Designing a minibinder against a Variovorax aspartate/ornithine carbamoyltransferase carbamoyl-P binding domain-containing protein

Target sequence: MQRPHRTASLERHRTRRDGFHADALIAVKGRAARGPTLGDPMPVMPVPSTLSPFSVGRASPDTGEAAVAAQRWLAAAERLRAAFRIGAAGHPLVGKNLAVLQPSGATEASPLQCAATDLGARVAQVRLGEPPPTAADFAHIARMLGRFYDAIDASRLPQDAAAELQKHAGVPVYRGLGDGDHPVRALAAHMARQAGSDGDDLRFVLQALLVRTMT

Starting binder: MDELIREIAEFQRKNPGIGSDDPIVSFDLDDLIKAREEILEAAEKLSPEEKEEILRRFKNHPKAVHYLLFGDR

Folding the sequences together gives this model.
Amino acid sequence: MQRPHRTASLERHRTRRDGFHADALIAVKGRAARGPTLGDPMPVMPVPSTLSPFSVGRASPDTGEAAVAAQRWLAAAERLRAAFRIGAAGHPLVGKNLAVLQPSGATEASPLQCAATDLGARVAQVRLGEPPPTAADFAHIARMLGRFYDAIDASRLPQDAAAELQKHAGVPVYRGLGDGDHPVRALAAHMARQAGSDGDDLRFVLQALLVRTMT
Amino acid sequence: MDELIREIAEFQRKNPGIGSDDPIVSFDLDDLIKAREEILEAAEKLSPEEKEEILRRFKNHPKAVHYLLFGDR
């Protein structure tokens, strides 16, 4: 089953799964249908269904684990913001290398690239060309990239290609960061409402992700 | 042997950004794949001892250079 790389709408696997496919839809449904067991869920933080299992595991339908993960992520981002304000952020990613995969025609820097270089990482922008590699090609490509890089930004790839990368790379693979329901948005919005926000809180949420997964 | 050392140094400088002083580098995936394959093919003509001698020359990113010389092993 060929999936249009730009469509974003999910299509099931070989026959009827095509969805992306159903997995993404299932994650959204799980969030909507099930609150935390204690009856008072963390109201602003959905389960991060698109994060790499190496970077932030998909939380179980029991939202207690998801709420703890979201609170840790938020606290880390808040600490990074506080440290930045007093010049104490440092460069915790010195010596780390991030591969940022660029589909053909992409010209803008990835937000992860900016967040990573601010913390001392080196970034390789890897152009994929036309036609782009298929999902099947990515098993081999992932193994190679994992030997050269400490993490891979696949957030601008089709989900089936990003899933193959995640499966084989052996390093964190970031995916789905542009999705409207990705928890990075809710975390950044929460921080923007706090007193003392400087309006750049997405940066700190992404930096918290990078530090936790690359160190 | 000296030529392969130069090729590995050039690979690190141009493609993965691993040896570059530039915090951001940019390249085509196909060029990375081709360059890696060419280096591995040249390295297959060397003894393990020769490969280890080359590896000692590259202290900054030994895992990447090991992969270039030995492949997945």

All structures and binding outcomes here were predicted by computation, not measured.

1. The starting binder served as the reference for L29->M/I33->M. Binder L29 lay against target V126, L128 and I141, and I33 against M144. The binder bearing both mutations was predicted to stick worse than the reference. The methionines kept those contacts and added target L145 and H140, respectively, so the contacts did not readily explain the decline.

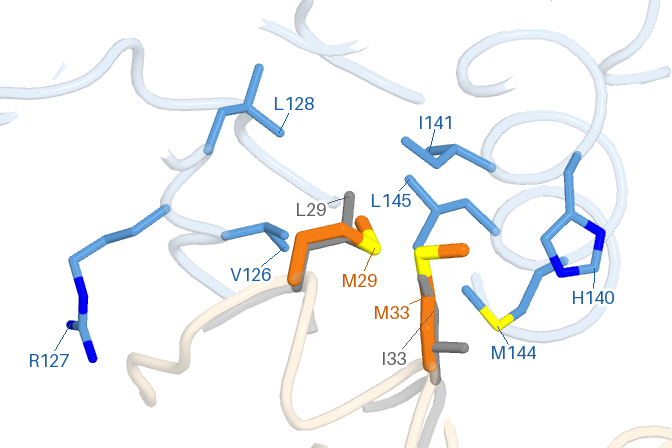
L29->M/I33->M near target V126, I141 and M144, with old side chains gray, new ones orange and target residues blue. Here and below, any dashes link polar atoms that lie close in one sampled model; the text counts only contacts that most of the models share.

2. Before S20->Y/Y67->I, binder S20 hydrogen-bonded through its backbone to target R122, and Y67 rested on M144, R147 and F148. Predicted affinity fell. The pose shifted, Y20 touched R122 without the hydrogen bond, I67 missed M144, and binder F11 left F148. Either mutation could have loosened the fit.

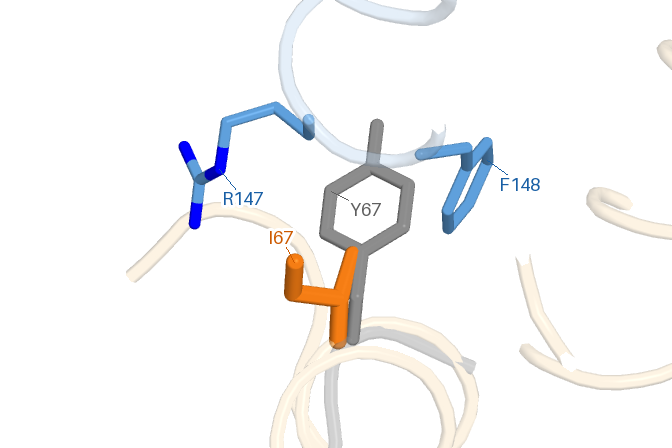
Y67->I beside target R147 and F148, with the old binder overlaid on the new pose.

3. In N15->F/P23->Q, the outgoing N15 grazed target Y149, and P23 paired its backbone with V123. Modelled engagement intensified greatly, and this variant became the reference. F15 made a backbone hydrogen bond with Y149. Q23 kept the pairing, lay against T117 and bonded to the backbones of T117 and A121, as glutamine's amide can and proline's ring cannot. Binder G17 and D22 gained bonds to R122, although the I18–F148 contact and D72–R147 salt bridge disappeared. The added hydrogen bonds probably helped, but neither mutation was tested alone.

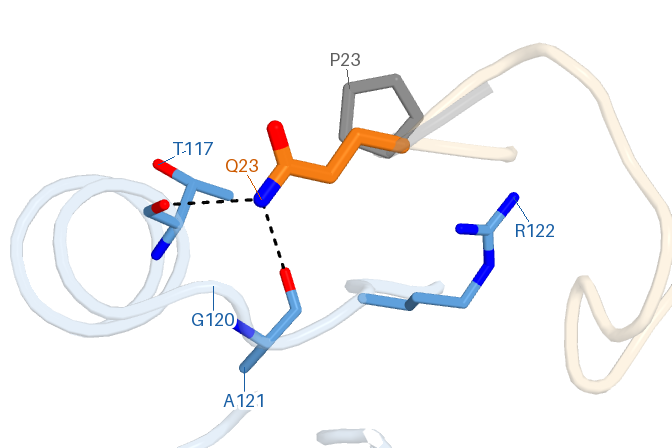
P23->Q with target T117, A121 and R122.

4. F15->Y/F27->Q replaced the residue bonded to target Y149 and a strand residue covering A124 and V126. The prediction was a much poorer binder. Y15 only brushed Y149, while Q27 bonded to it, keeping V126 and the strand pairing but losing A124. The pose shifted, and binder S26 let go of R127. Extra polarity may have suited these sites poorly.

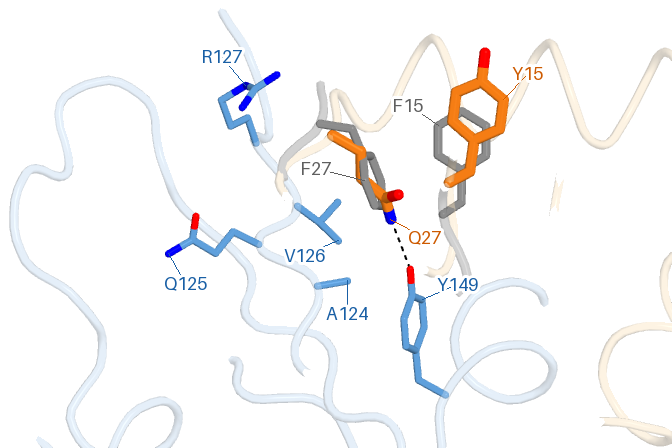
F15->Y/F27->Q near target A124, V126 and Y149.

5. S26->N/L29->D changed the serine bonded to target R127 and the leucine nestled against V126, L128 and I141. With these mutations, the binder was expected to grip far worse. It adopted a different pose in which neither new residue held a stable contact. A carboxylate is costly to bury among hydrophobic side chains, making D29 the likelier cause.

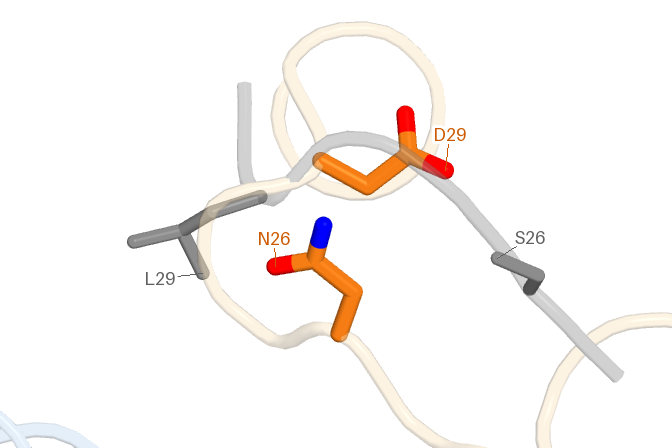
S26->N/L29->D, with the old binder overlaid on the new pose and no target residue near enough to draw.

6. I18->A/D21->N altered loop residues that had no lasting hold on the target. The binder bearing them was predicted to stick less well than the reference. A18 skimmed target R122 and N21 remained free, so the contacts left the result unexplained.

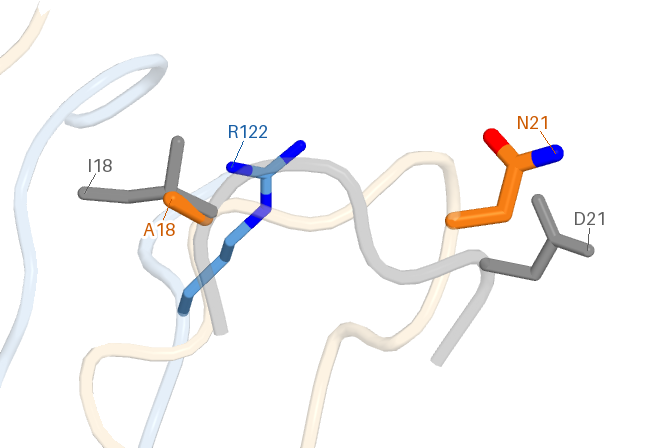
I18->A/D21->N near target R122.

7. Before D28->Q/L68->S, binder D28 formed a salt bridge with target R127, and L68 leaned on F148. Predicted affinity was compromised. Neutral Q28 merely rested against R127, and small, polar S68 hardly reached F148. The pose shifted, and binder G17 lost its bond to R122. Losing either the charge pair or the hydrophobic cover could have accounted for the decline.

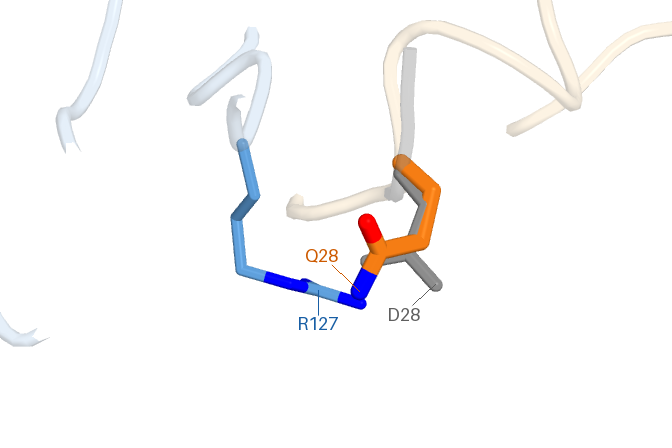
D28->Q beside target R127.

8. F27->V/K59->R exchanged the ring over target A124 and V126, along with a lysine that had no stable contact. Modelled engagement remained steady, and the reference was kept. V27 retained V126 and the backbone pairing with Q125 and R127, while R59 stayed free. The A124 contact and the S26–R127 bond were lost. A smaller hydrophobic residue apparently sufficed at position 27.

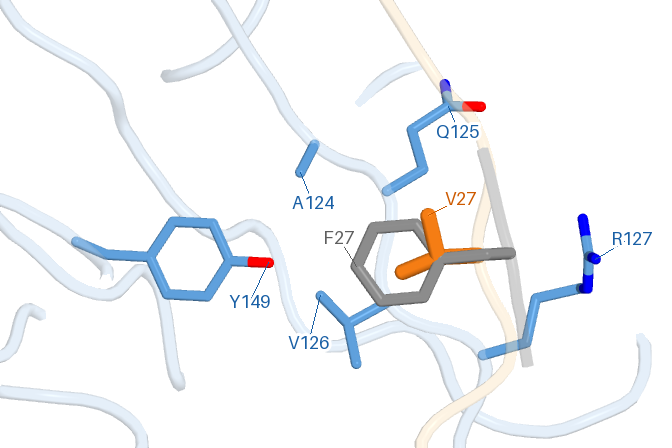
F27->V along target A124 to R127.

9. In I33->V/H61->R, the original I33 touched target M144, whereas H61 had no regular partner. The change was predicted to be about neutral and was not carried forward. V33 still met M144. R61 formed a salt bridge with D150 and hydrogen bonds to N97 and the G95 backbone. Binder I24 lost Q113 and K63 lost its bond to G146, perhaps offsetting those gains.

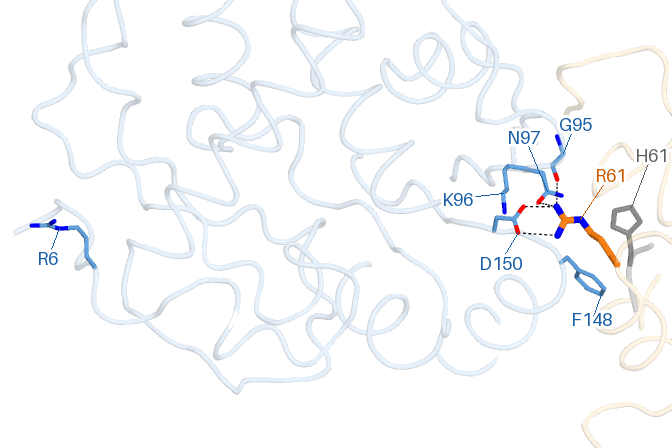
H61->R with target G95, N97 and D150.

10. D28->E/N60->T involved the aspartate paired with target R127 and a loop residue without a steady contact. With these mutations, the expected grip was about the same, and the reference stood. E28 preserved the salt bridge, T60 found no partner, and binder P16 gained a backbone bond to N97. Alongside trial 7, this suggested that charge mattered more than length at position 28.

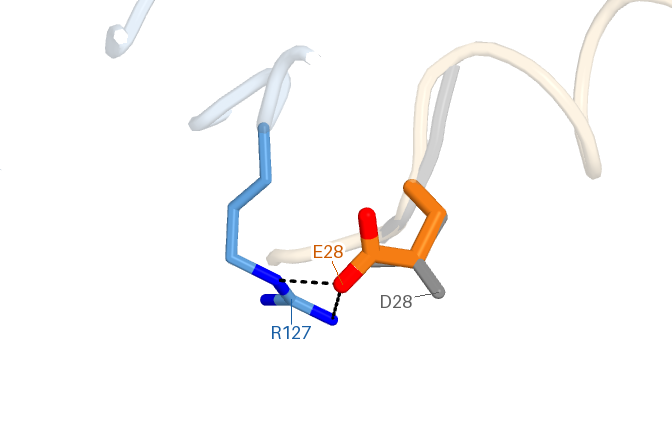
D28->E beside target R127.

11. I18->Y/I33->V revisited the unengaged I18 and the isoleucine on target M144. The binder bearing them was predicted to stick about as well as the reference, which stayed in place. Y18 hydrogen-bonded to N97, V33 kept M144, and binder I24 again lost Q113. Valine seemed adequate at position 33, and a new polar contact again brought no net gain.

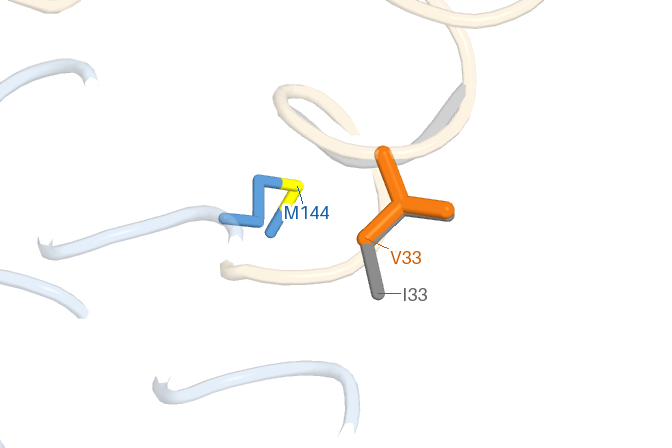
I33->V against target M144.

12. F11->W/A64->D changed residues that both lay against target F148. Predicted affinity dropped. W11 and D64 still touched that ring, but binder L68 no longer did. Tryptophan's bulk, or aspartate's charge beside an aromatic surface, may have disturbed the cluster.

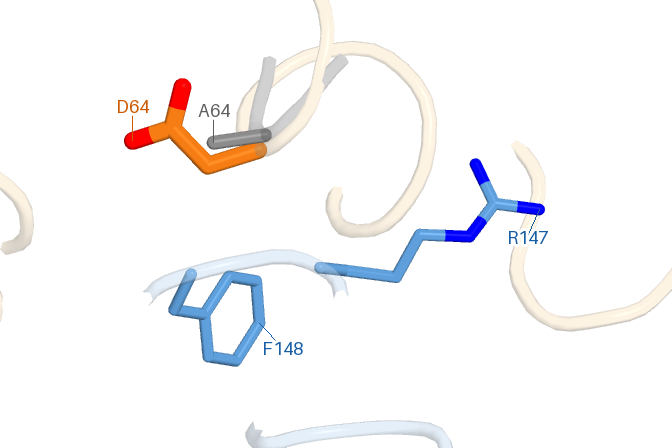
A64->D near target R147 and F148.

13. Before I24->N/L68->F, binder I24 spanned target Q113, T117, V123 and Q125, and L68 met F148. Modelled engagement faded sharply. N24 traded its broad packing for a hydrogen bond to T117, while F68 remained on F148. The pose shifted, and binder G17, S20 and D22 all lost their bonds to R122. Removing the strand's hydrophobic support was a plausible cause, though the larger F68 could have contributed.

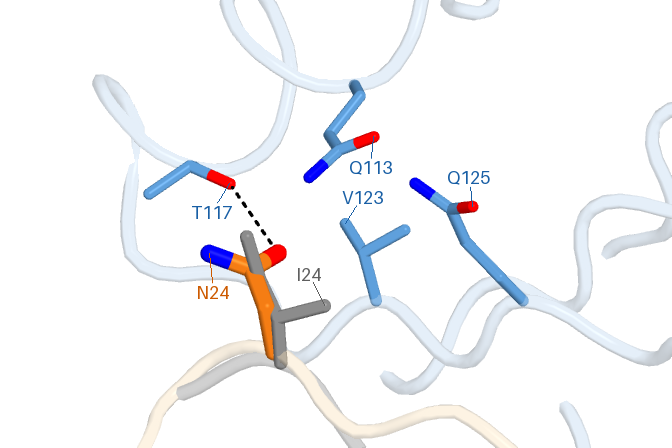
I24->N among target Q113, T117, V123 and Q125.

14. I18->R/S20->N replaced the unengaged I18 and the serine whose backbone bonded to target R122. The prediction was a roughly equivalent binder, so the reference was retained. In a shifted pose, R18 bonded to the F148 backbone and N20 kept the R122 bond. A backbone interaction need not depend on serine, although it had vanished in the variant carrying bulky Y20.

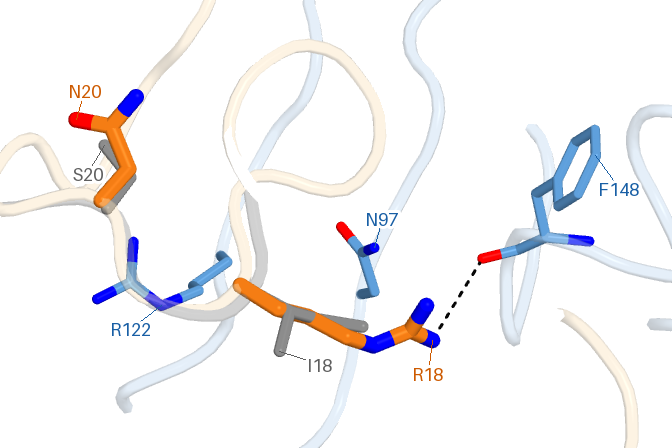
I18->R/S20->N near target R122 and F148.

15. In P16->M/R36->N, the outgoing P16 lightly touched target N97, F148 and Y149, and R36 lay on F148. With these mutations, the binder was predicted to grip better, and it became the reference. M16 settled onto F148 and made a backbone bond with N97, while N36 touched both M144 and F148. Binder A64 gained a backbone bond with R147, though S20 and D22 released R122. Fuller enclosure of F148 may have helped, but the mutations' shares could not be separated.

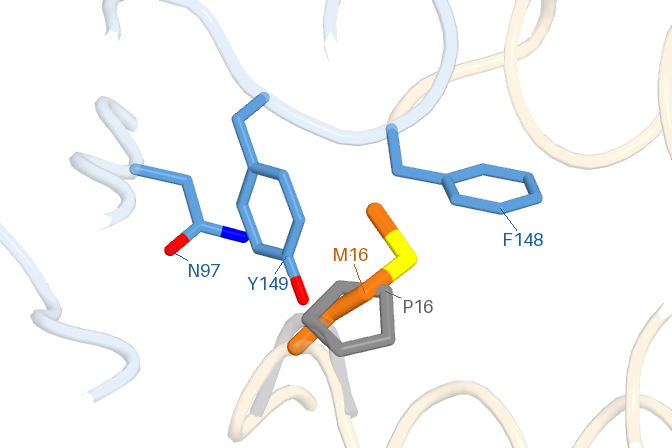
P16->M with target N97, F148 and Y149.

The best design carried N15->F/P16->M/P23->Q/R36->N and was predicted to bind far better than the start, with a confidently modelled interface.

Final binder: MDELIREIAEFQRKFMGIGSDDQIVSFDLDDLIKANEEILEAAEKLSPEEKEEILRRFKNHPKAVHYLLFGDR

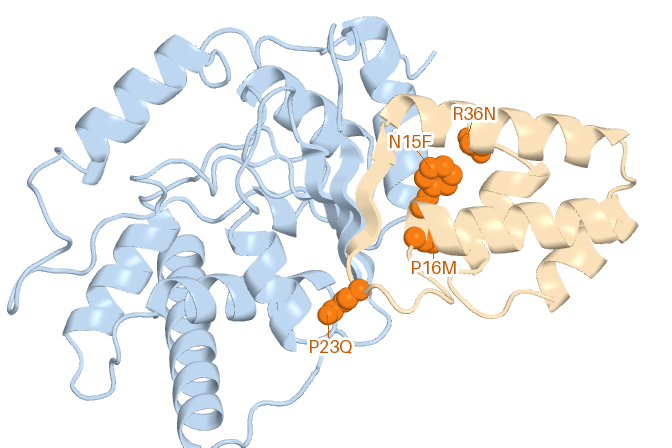
The final complex, with the target pale blue, the binder pale orange and the mutated side chains as orange spheres.

The predictions favored a binder that paired with the target's V123–R127 strand through the backbones of residues 23, 25, 27 and 29. Its preferred side chains there were hydrophobic I24, phenylalanine or valine at 27, leucine at 29, and an acid at 28 facing R127. They also favored largely nonpolar cover over target M144 and F148, supplied by binder F11, M16, L32, isoleucine or valine at 33, A64, Y67 and L68. The gains came in pairs: F15 with Q23, whose amide reached the target backbone, and M16 with N36.

Because mutations were paired, the warnings were tentative. The predictions disfavored variants with polar replacements at 24, 27 or 68, a negative charge at 29 or 64, a neutral residue at 28, or larger rings at 11 and 20. Extra polar contacts from positions 18 and 61 brought no predicted net benefit.